Interviewer: The target is dihydroneopterin aldolase from Pseudomonadota: MDKIFLHGMKAETLIGVYAWEREQKQTLLLDIDIGVPPQSAASDDIADTIHYADVCQAIRQSLGHQNFMLLEALAEHVAELVLQDFGALWVRVRVVKPGILEGVRETGVEIERSAL

The starting design is a 63-residue minibinder: DLVNEYKNQLRKILQRLLRRSEENPEAFEAVEEVRGILRSDKSAEELRALAAKYEAIAERIEQ

The predicted pose of the binder on its target:
């Protein structure tokens, strides 16, 4: 299984439980690792691979319409999107919400999921 | 497996629609419909018919 990735992707979404978080979007940083069959590289055919730009647009568009409270739920949603919409074999999603706790530089969640 | 083959066809169609969805409301609607289909428990025959339907929609939008 080969992996392709999008790291440092910014996405705007409603996230968190505080009243001000419900009223305005925040920028999250996402790292996405995607498991693909090795055969995609062997064919050298763009029709047989996952396009990074399409994954980015799909995640940004989806999160623009979501209002999750918990980073864990958001990460699960993104993982499901990559598996279902792009047919990935495996996915790792890391979500960072920088600077939200006093004395803590960043908080986040990282999950891994596989197709079946 | 025919179900997976037709779902892969729908995924390729979905990506074509996504590229047009920011500026075309019909493309945006079609994206949401195909996403629902991919999450459904449809037969290979149903998926084949749906892939043909959304292929035609994508071709029209791309013209």
């Amino acid at each position: 299984m080969d992996k392709i990735f999008l790291h440092g992707m910014k996405a705007e979404t409603l996230i968190g439980v505080y009243a001000w978080e419900r009223e305005q979007k925040q920028t999250l940083l996402l790292d996405i690792d995607i498991g693909v069959p090795p055969q995609s590289a062997a064919s050298d055919d763009i029709a047989d691979t996952i396009h990074y730009a399409d994954v980015c647009q799909a995640i940004r568009q989806s999160l623009g319409h979501q209002n999750f409270m918990l980073l864990e739920a958001l990460a699960e949603h993104v993982a499901e999107l990559v598996l279902q919409d792009f047919g990935a074999l495996w996915v790792r999603v890391r979500v960072v919400k920088p600077g939200i706790l006093e004395g803590v530089r960043e908080t986040g969640v990282e999950i891994e999921r596989s197709a079946l | 497996d025919l179900v997976n083959e037709y779902k892969n066809q729908l995924r390729k169609i979905l990506q074509r629609l996504l590229r047009r969805s920011e500026e075309n409301p019909e493309a945006f609607e079609a994206v949401e419909e195909v996403r629902g289909i991919l999450r459904s428990d449809k037969s290979a025959e149903e998926l084949r018919a749906l892939a043909a339907k959304y292929e035609a929609i994508a071709e029209r939008i791309e013209q």

How does it sit?

Designer: Every structure and effect on binding here is a computed prediction, not a measurement. On binder helix 1, R11, L14 and Q15 cover the target's Q84 to G87 stretch. L18 rests against target A58, R19 forms a salt bridge with target D54, and S21 hydrogen-bonds to target Q61. On helix 2, F28 lies against target Q61 and H65, while R35 and R39 both pair with target D85.

Interviewer: Call the best design so far the template. What does the binder substitution G36A do?

Designer: It ranks about the same, so the template stays. Neither residue at this helix 2 position makes lasting contact with the target.

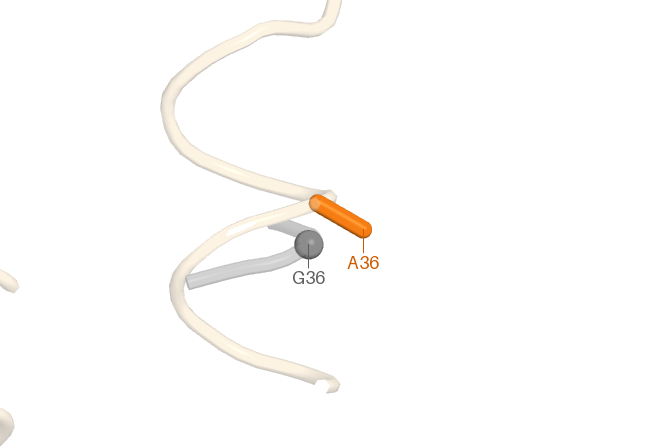
G36A, with the old residue gray and the new orange; target residues, blue in close-ups, are too distant to appear. Only one of the repeated predictions is pictured each time, with dashes for its possible hydrogen bonds; the discussion ignores those that don't recur across predictions.

Interviewer: And F28M+L38A?

Designer: The modelled interaction gets far weaker. Helix 2 gives up the ring against target Q61 and H65, plus a leucine grazing target Q84 and D85. The variant cannot be placed reliably, and either loss could be responsible.

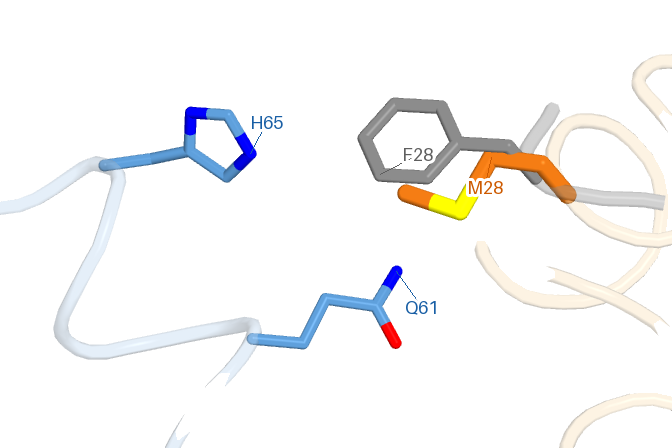
F28M beside target Q61 and H65.

Interviewer: What about F28Y+R39K?

Designer: It ranks far worse. Tyrosine keeps the ring's contacts, but lysine loses the salt bridge to target D85 and only brushes Q84. That points toward R39K, though the two changes are not separated.

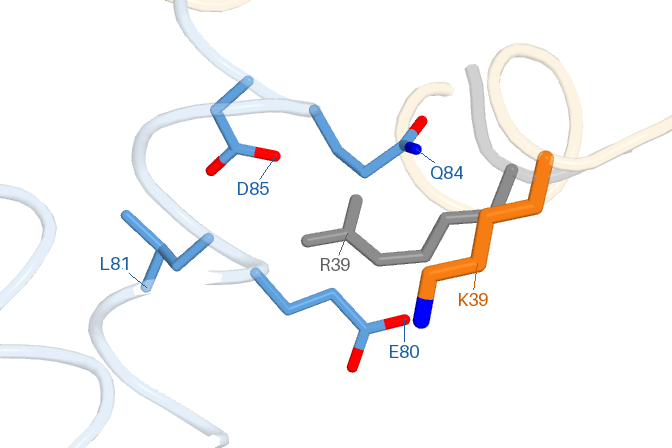
R39K with target E80, L81, Q84 and D85.

Interviewer: How does E22D+F28L fare?

Designer: The ranking hardly moves, and neither is kept. Loop residue 22 loses its faint touch on target Q57, L28 only skims target Q61, and binder S21 loses its hydrogen bond. New contacts may compensate: binder L18 reaches target Q61, and binder R35 hydrogen-bonds to the backbone of target A58.

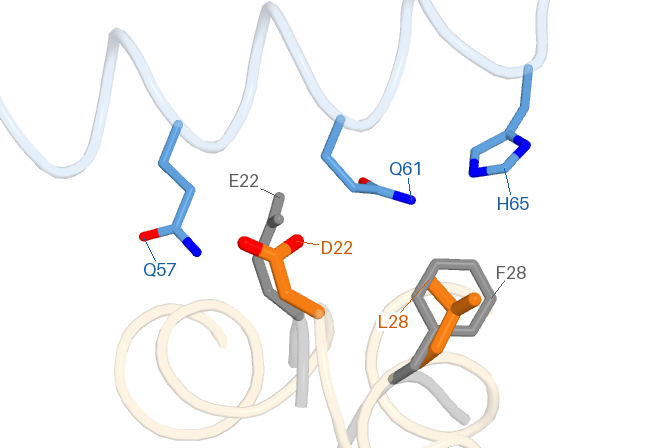
E22D+F28L near target Q57, Q61 and H65.

Interviewer: What happens with L14F+A49K?

Designer: The modelled interaction gets stronger, and this becomes the template. Leucine meets only target D85, whereas phenylalanine also reaches F86, plausibly giving that aromatic residue more nonpolar cover. K49, on helix 3, has no persistent target contact, so F14 is the likelier contributor, although it is not isolated.

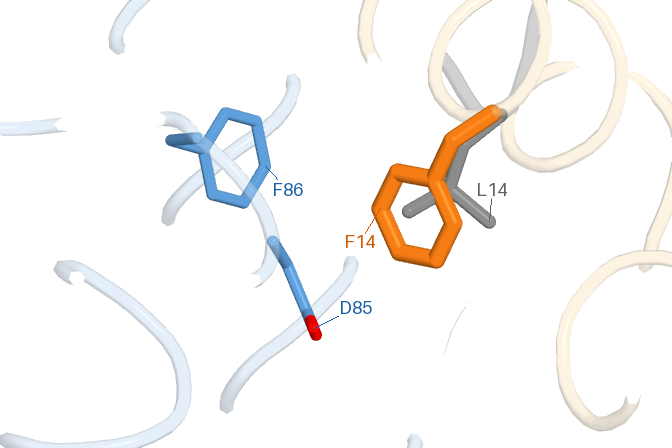
L14F beside target D85 and F86.

Interviewer: And R11N+L38M?

Designer: This variant ranks far worse, with no dependable placement. Binder R11 hydrogen-bonds to the backbone of target Q84 and lies along D85, F86 and G87. Asparagine is probably too short for that, but the methionine at the interface's edge may also matter.

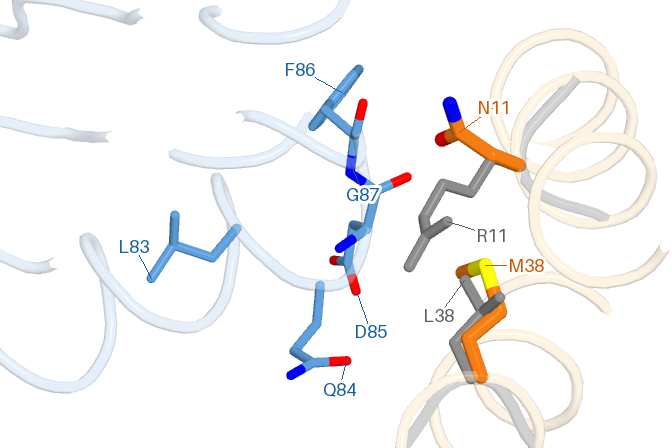
R11N+L38M overlaid on the earlier pose, with target L83 through G87.

Interviewer: What does F28D+R35K do?

Designer: It makes the modelled interaction much weaker, leaving the binder's position uncertain. A small acid replaces the ring against target Q61 and H65, and lysine replaces an arginine paired with target D85. Lost surface and altered salt-bridge geometry are both plausible causes.

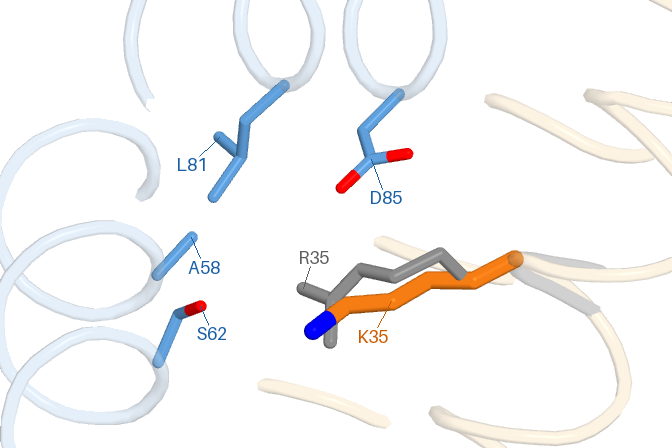
R35K overlaid on the earlier pose, with target A58, S62, L81 and D85.

Interviewer: How about R19M?

Designer: It ranks far worse and finds no convincing fit. Methionine is long but uncharged, which suggests that the salt bridge from helix 1 to target D54 is an important anchor.

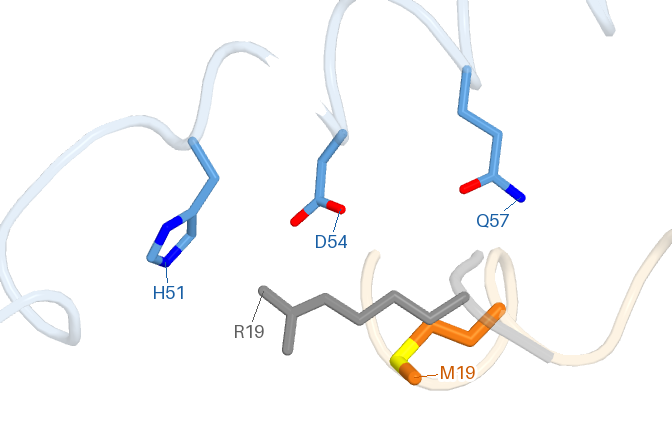
R19M near target H51, D54 and Q57.

Interviewer: And K12W?

Designer: The modelled interaction gets weaker. The helix 1 lysine just grazes target A47 and D48, while tryptophan settles against A47. That added contact does not explain the decline.

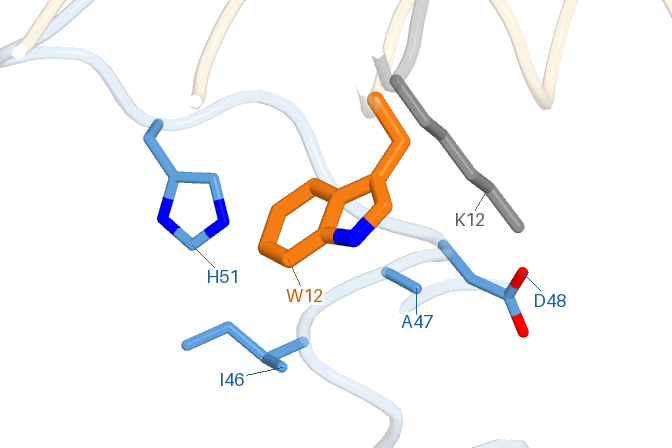
K12W with target I46, A47, D48 and H51.

Interviewer: What comes of L18A?

Designer: A far worse ranking, and no trustworthy arrangement of the complex. In the template, this leucine lies across target D54, Q57 and A58, and its backbone hydrogen-bonds to Q57. Alanine has the same backbone, so the missing side-chain bulk is the likely problem.

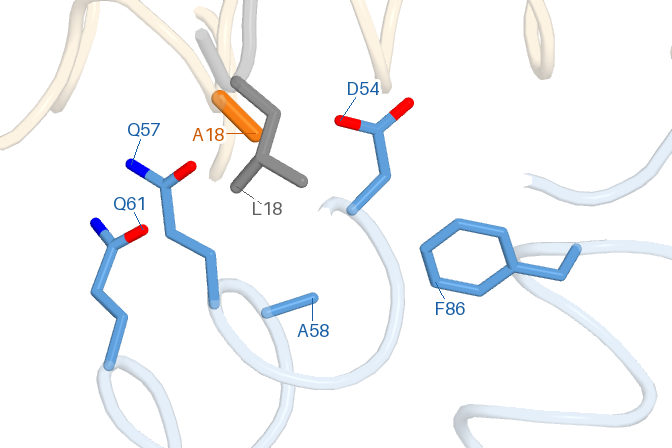
L18A among target D54, Q57, A58, Q61 and F86.

Interviewer: And F14K+R19H?

Designer: The modelled interaction becomes far weaker, and the placement is unresolved. Lysine puts a charge where the ring meets target D85 and F86, while the shorter, mostly neutral histidine is a poor salt-bridge partner for target D54. Either could suffice.

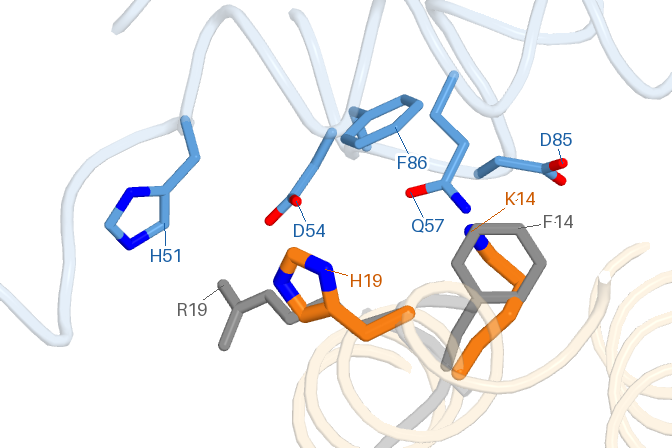
F14K+R19H with target H51, D54, Q57, D85 and F86.

Interviewer: What about R11Q?

Designer: It ranks far worse, without a reliable fit. Glutamine can donate hydrogen bonds, but apparently lacks the reach or charge that suits arginine to the backbone of target Q84.

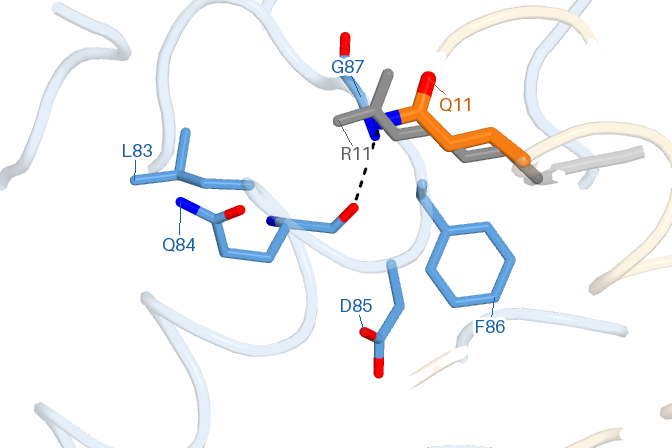
R11Q beside target L83 through G87.

Interviewer: How does F14V+R39E fare?

Designer: The modelled interaction gets far weaker, with no settled placement. Valine offers less surface to target F86, and glutamate turns a salt bridge with target D85 into probable repulsion. Their shares cannot be separated.

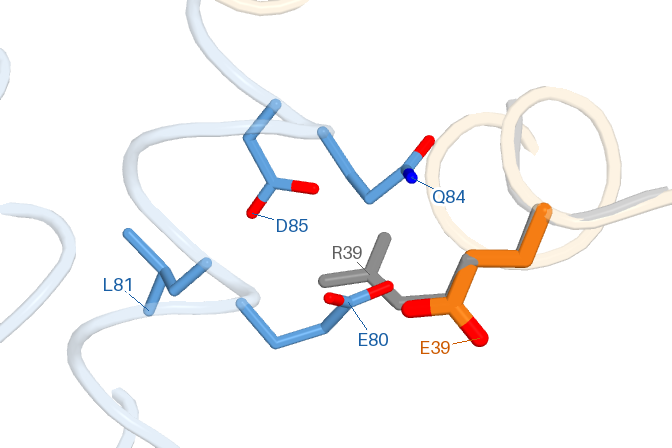
R39E overlaid on the earlier pose, with target E80, L81, Q84 and D85.

Interviewer: And R11M?

Designer: It ranks far worse, leaving the binder's position doubtful. Methionine could lie along target D85 to G87, but its side chain cannot donate the hydrogen bond to Q84. The site seems to favor arginine's combination of length, charge and donor groups.

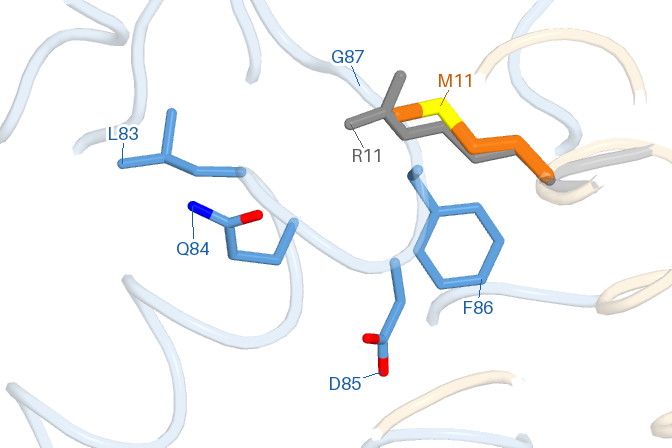
R11M overlaid on the earlier pose, with target L83 through G87.

Interviewer: What does V31K do?

Designer: It ranks better and joins the template. Valine on helix 2 scarcely reaches target Q61, whereas lysine hydrogen-bonds to it. A longer side chain with a polar tip appears to suit that amide.

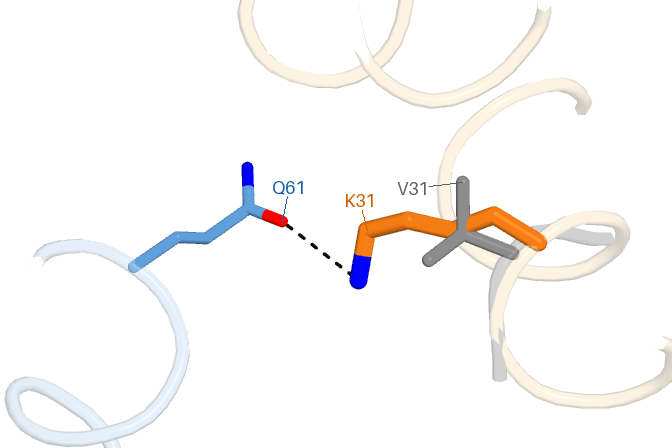
V31K beside target Q61.

Interviewer: And E22D+K31M?

Designer: The modelled interaction is essentially unchanged, so the template stays. Methionine loses the hydrogen bond to target Q61, and binder R39 loses a salt bridge it makes in the template with target E80. Meanwhile D22 hydrogen-bonds to target Q57 and Q61, perhaps offsetting those losses.

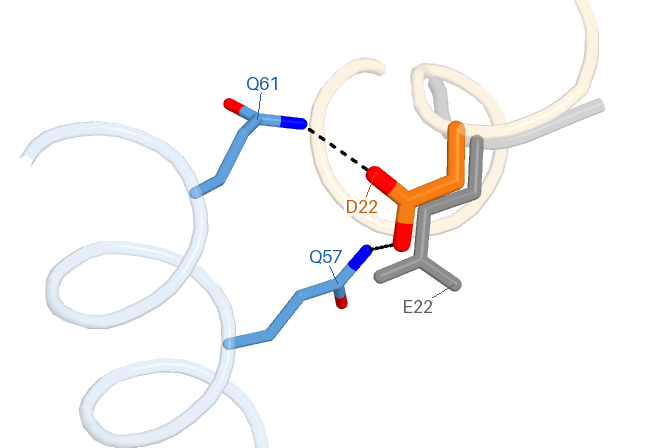
E22D near target Q57 and Q61.

Interviewer: What about L38S?

Designer: It ranks far worse. Leucine only brushes target Q84 and D85, but with serine that touch disappears, along with the salt bridge from binder R35 to target D85. The leucine may help hold helix 2 in position.

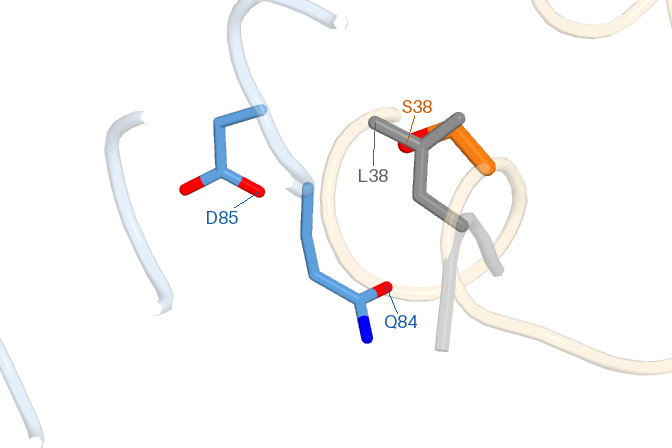
L38S near target Q84 and D85.

Interviewer: And R39H?

Designer: The modelled interaction weakens greatly. Histidine meets target E80 and Q84 and hydrogen-bonds to D85, but arginine's salt bridges to both acids are gone. Contact alone seems not to replace them.

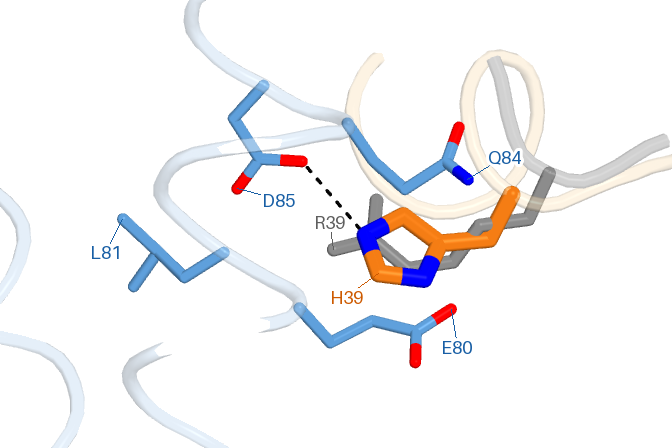
R39H with target E80, L81, Q84 and D85.

Interviewer: How does Q15T+E22D do?

Designer: It ranks better, and both are kept. T15 retains the contact with target F86 and adds D54, while D22 turns faint touches on target Q57 and Q61 into hydrogen bonds. The shorter side chains may fit more closely, but neither earns sole credit, and the earlier pairs containing E22D bring no gain.

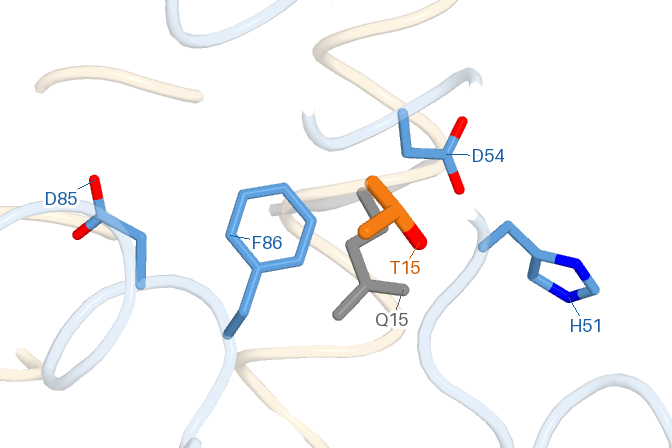
Q15T among target H51, D54, D85 and F86.

Interviewer: Which design is best overall?

Designer: The one carrying L14F+Q15T+E22D+V31K+A49K, which ranks far better than the start and has a confidently predicted interface: DLVNEYKNQLRKIFTRLLRRSDENPEAFEAKEEVRGILRSDKSAEELRKLAAKYEAIAERIEQ

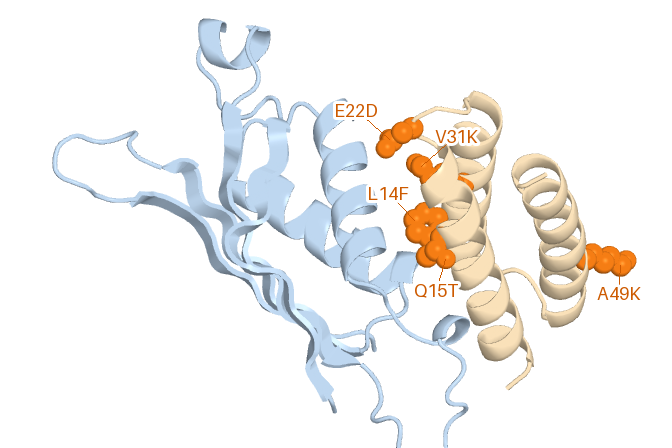
The final complex, with the target pale blue, the binder pale orange and side chains that differ from the start as orange spheres.

Interviewer: So what does this target want from a binder?

Designer: The predictions favor arginine anchors: binder R11 at the backbone of target Q84, R19 at target D54, and R39 at target E80 and D85. Binder R35 also pairs with target D85, though it is never changed alone. They favor hydrophobic bulk at binder L18 and L38, and probably an aromatic ring at 14 against target F86. Around target Q57 and Q61, they favor hydrogen-bonding partners, most clearly binder K31, alongside S21 and D22. Binder T15 and F28 add surface contact, although leucine at 28 is tolerated in one pairing. What they disfavor is shortening or neutralizing the arginines, shrinking the leucines at 18 and 38, and putting tryptophan at 12.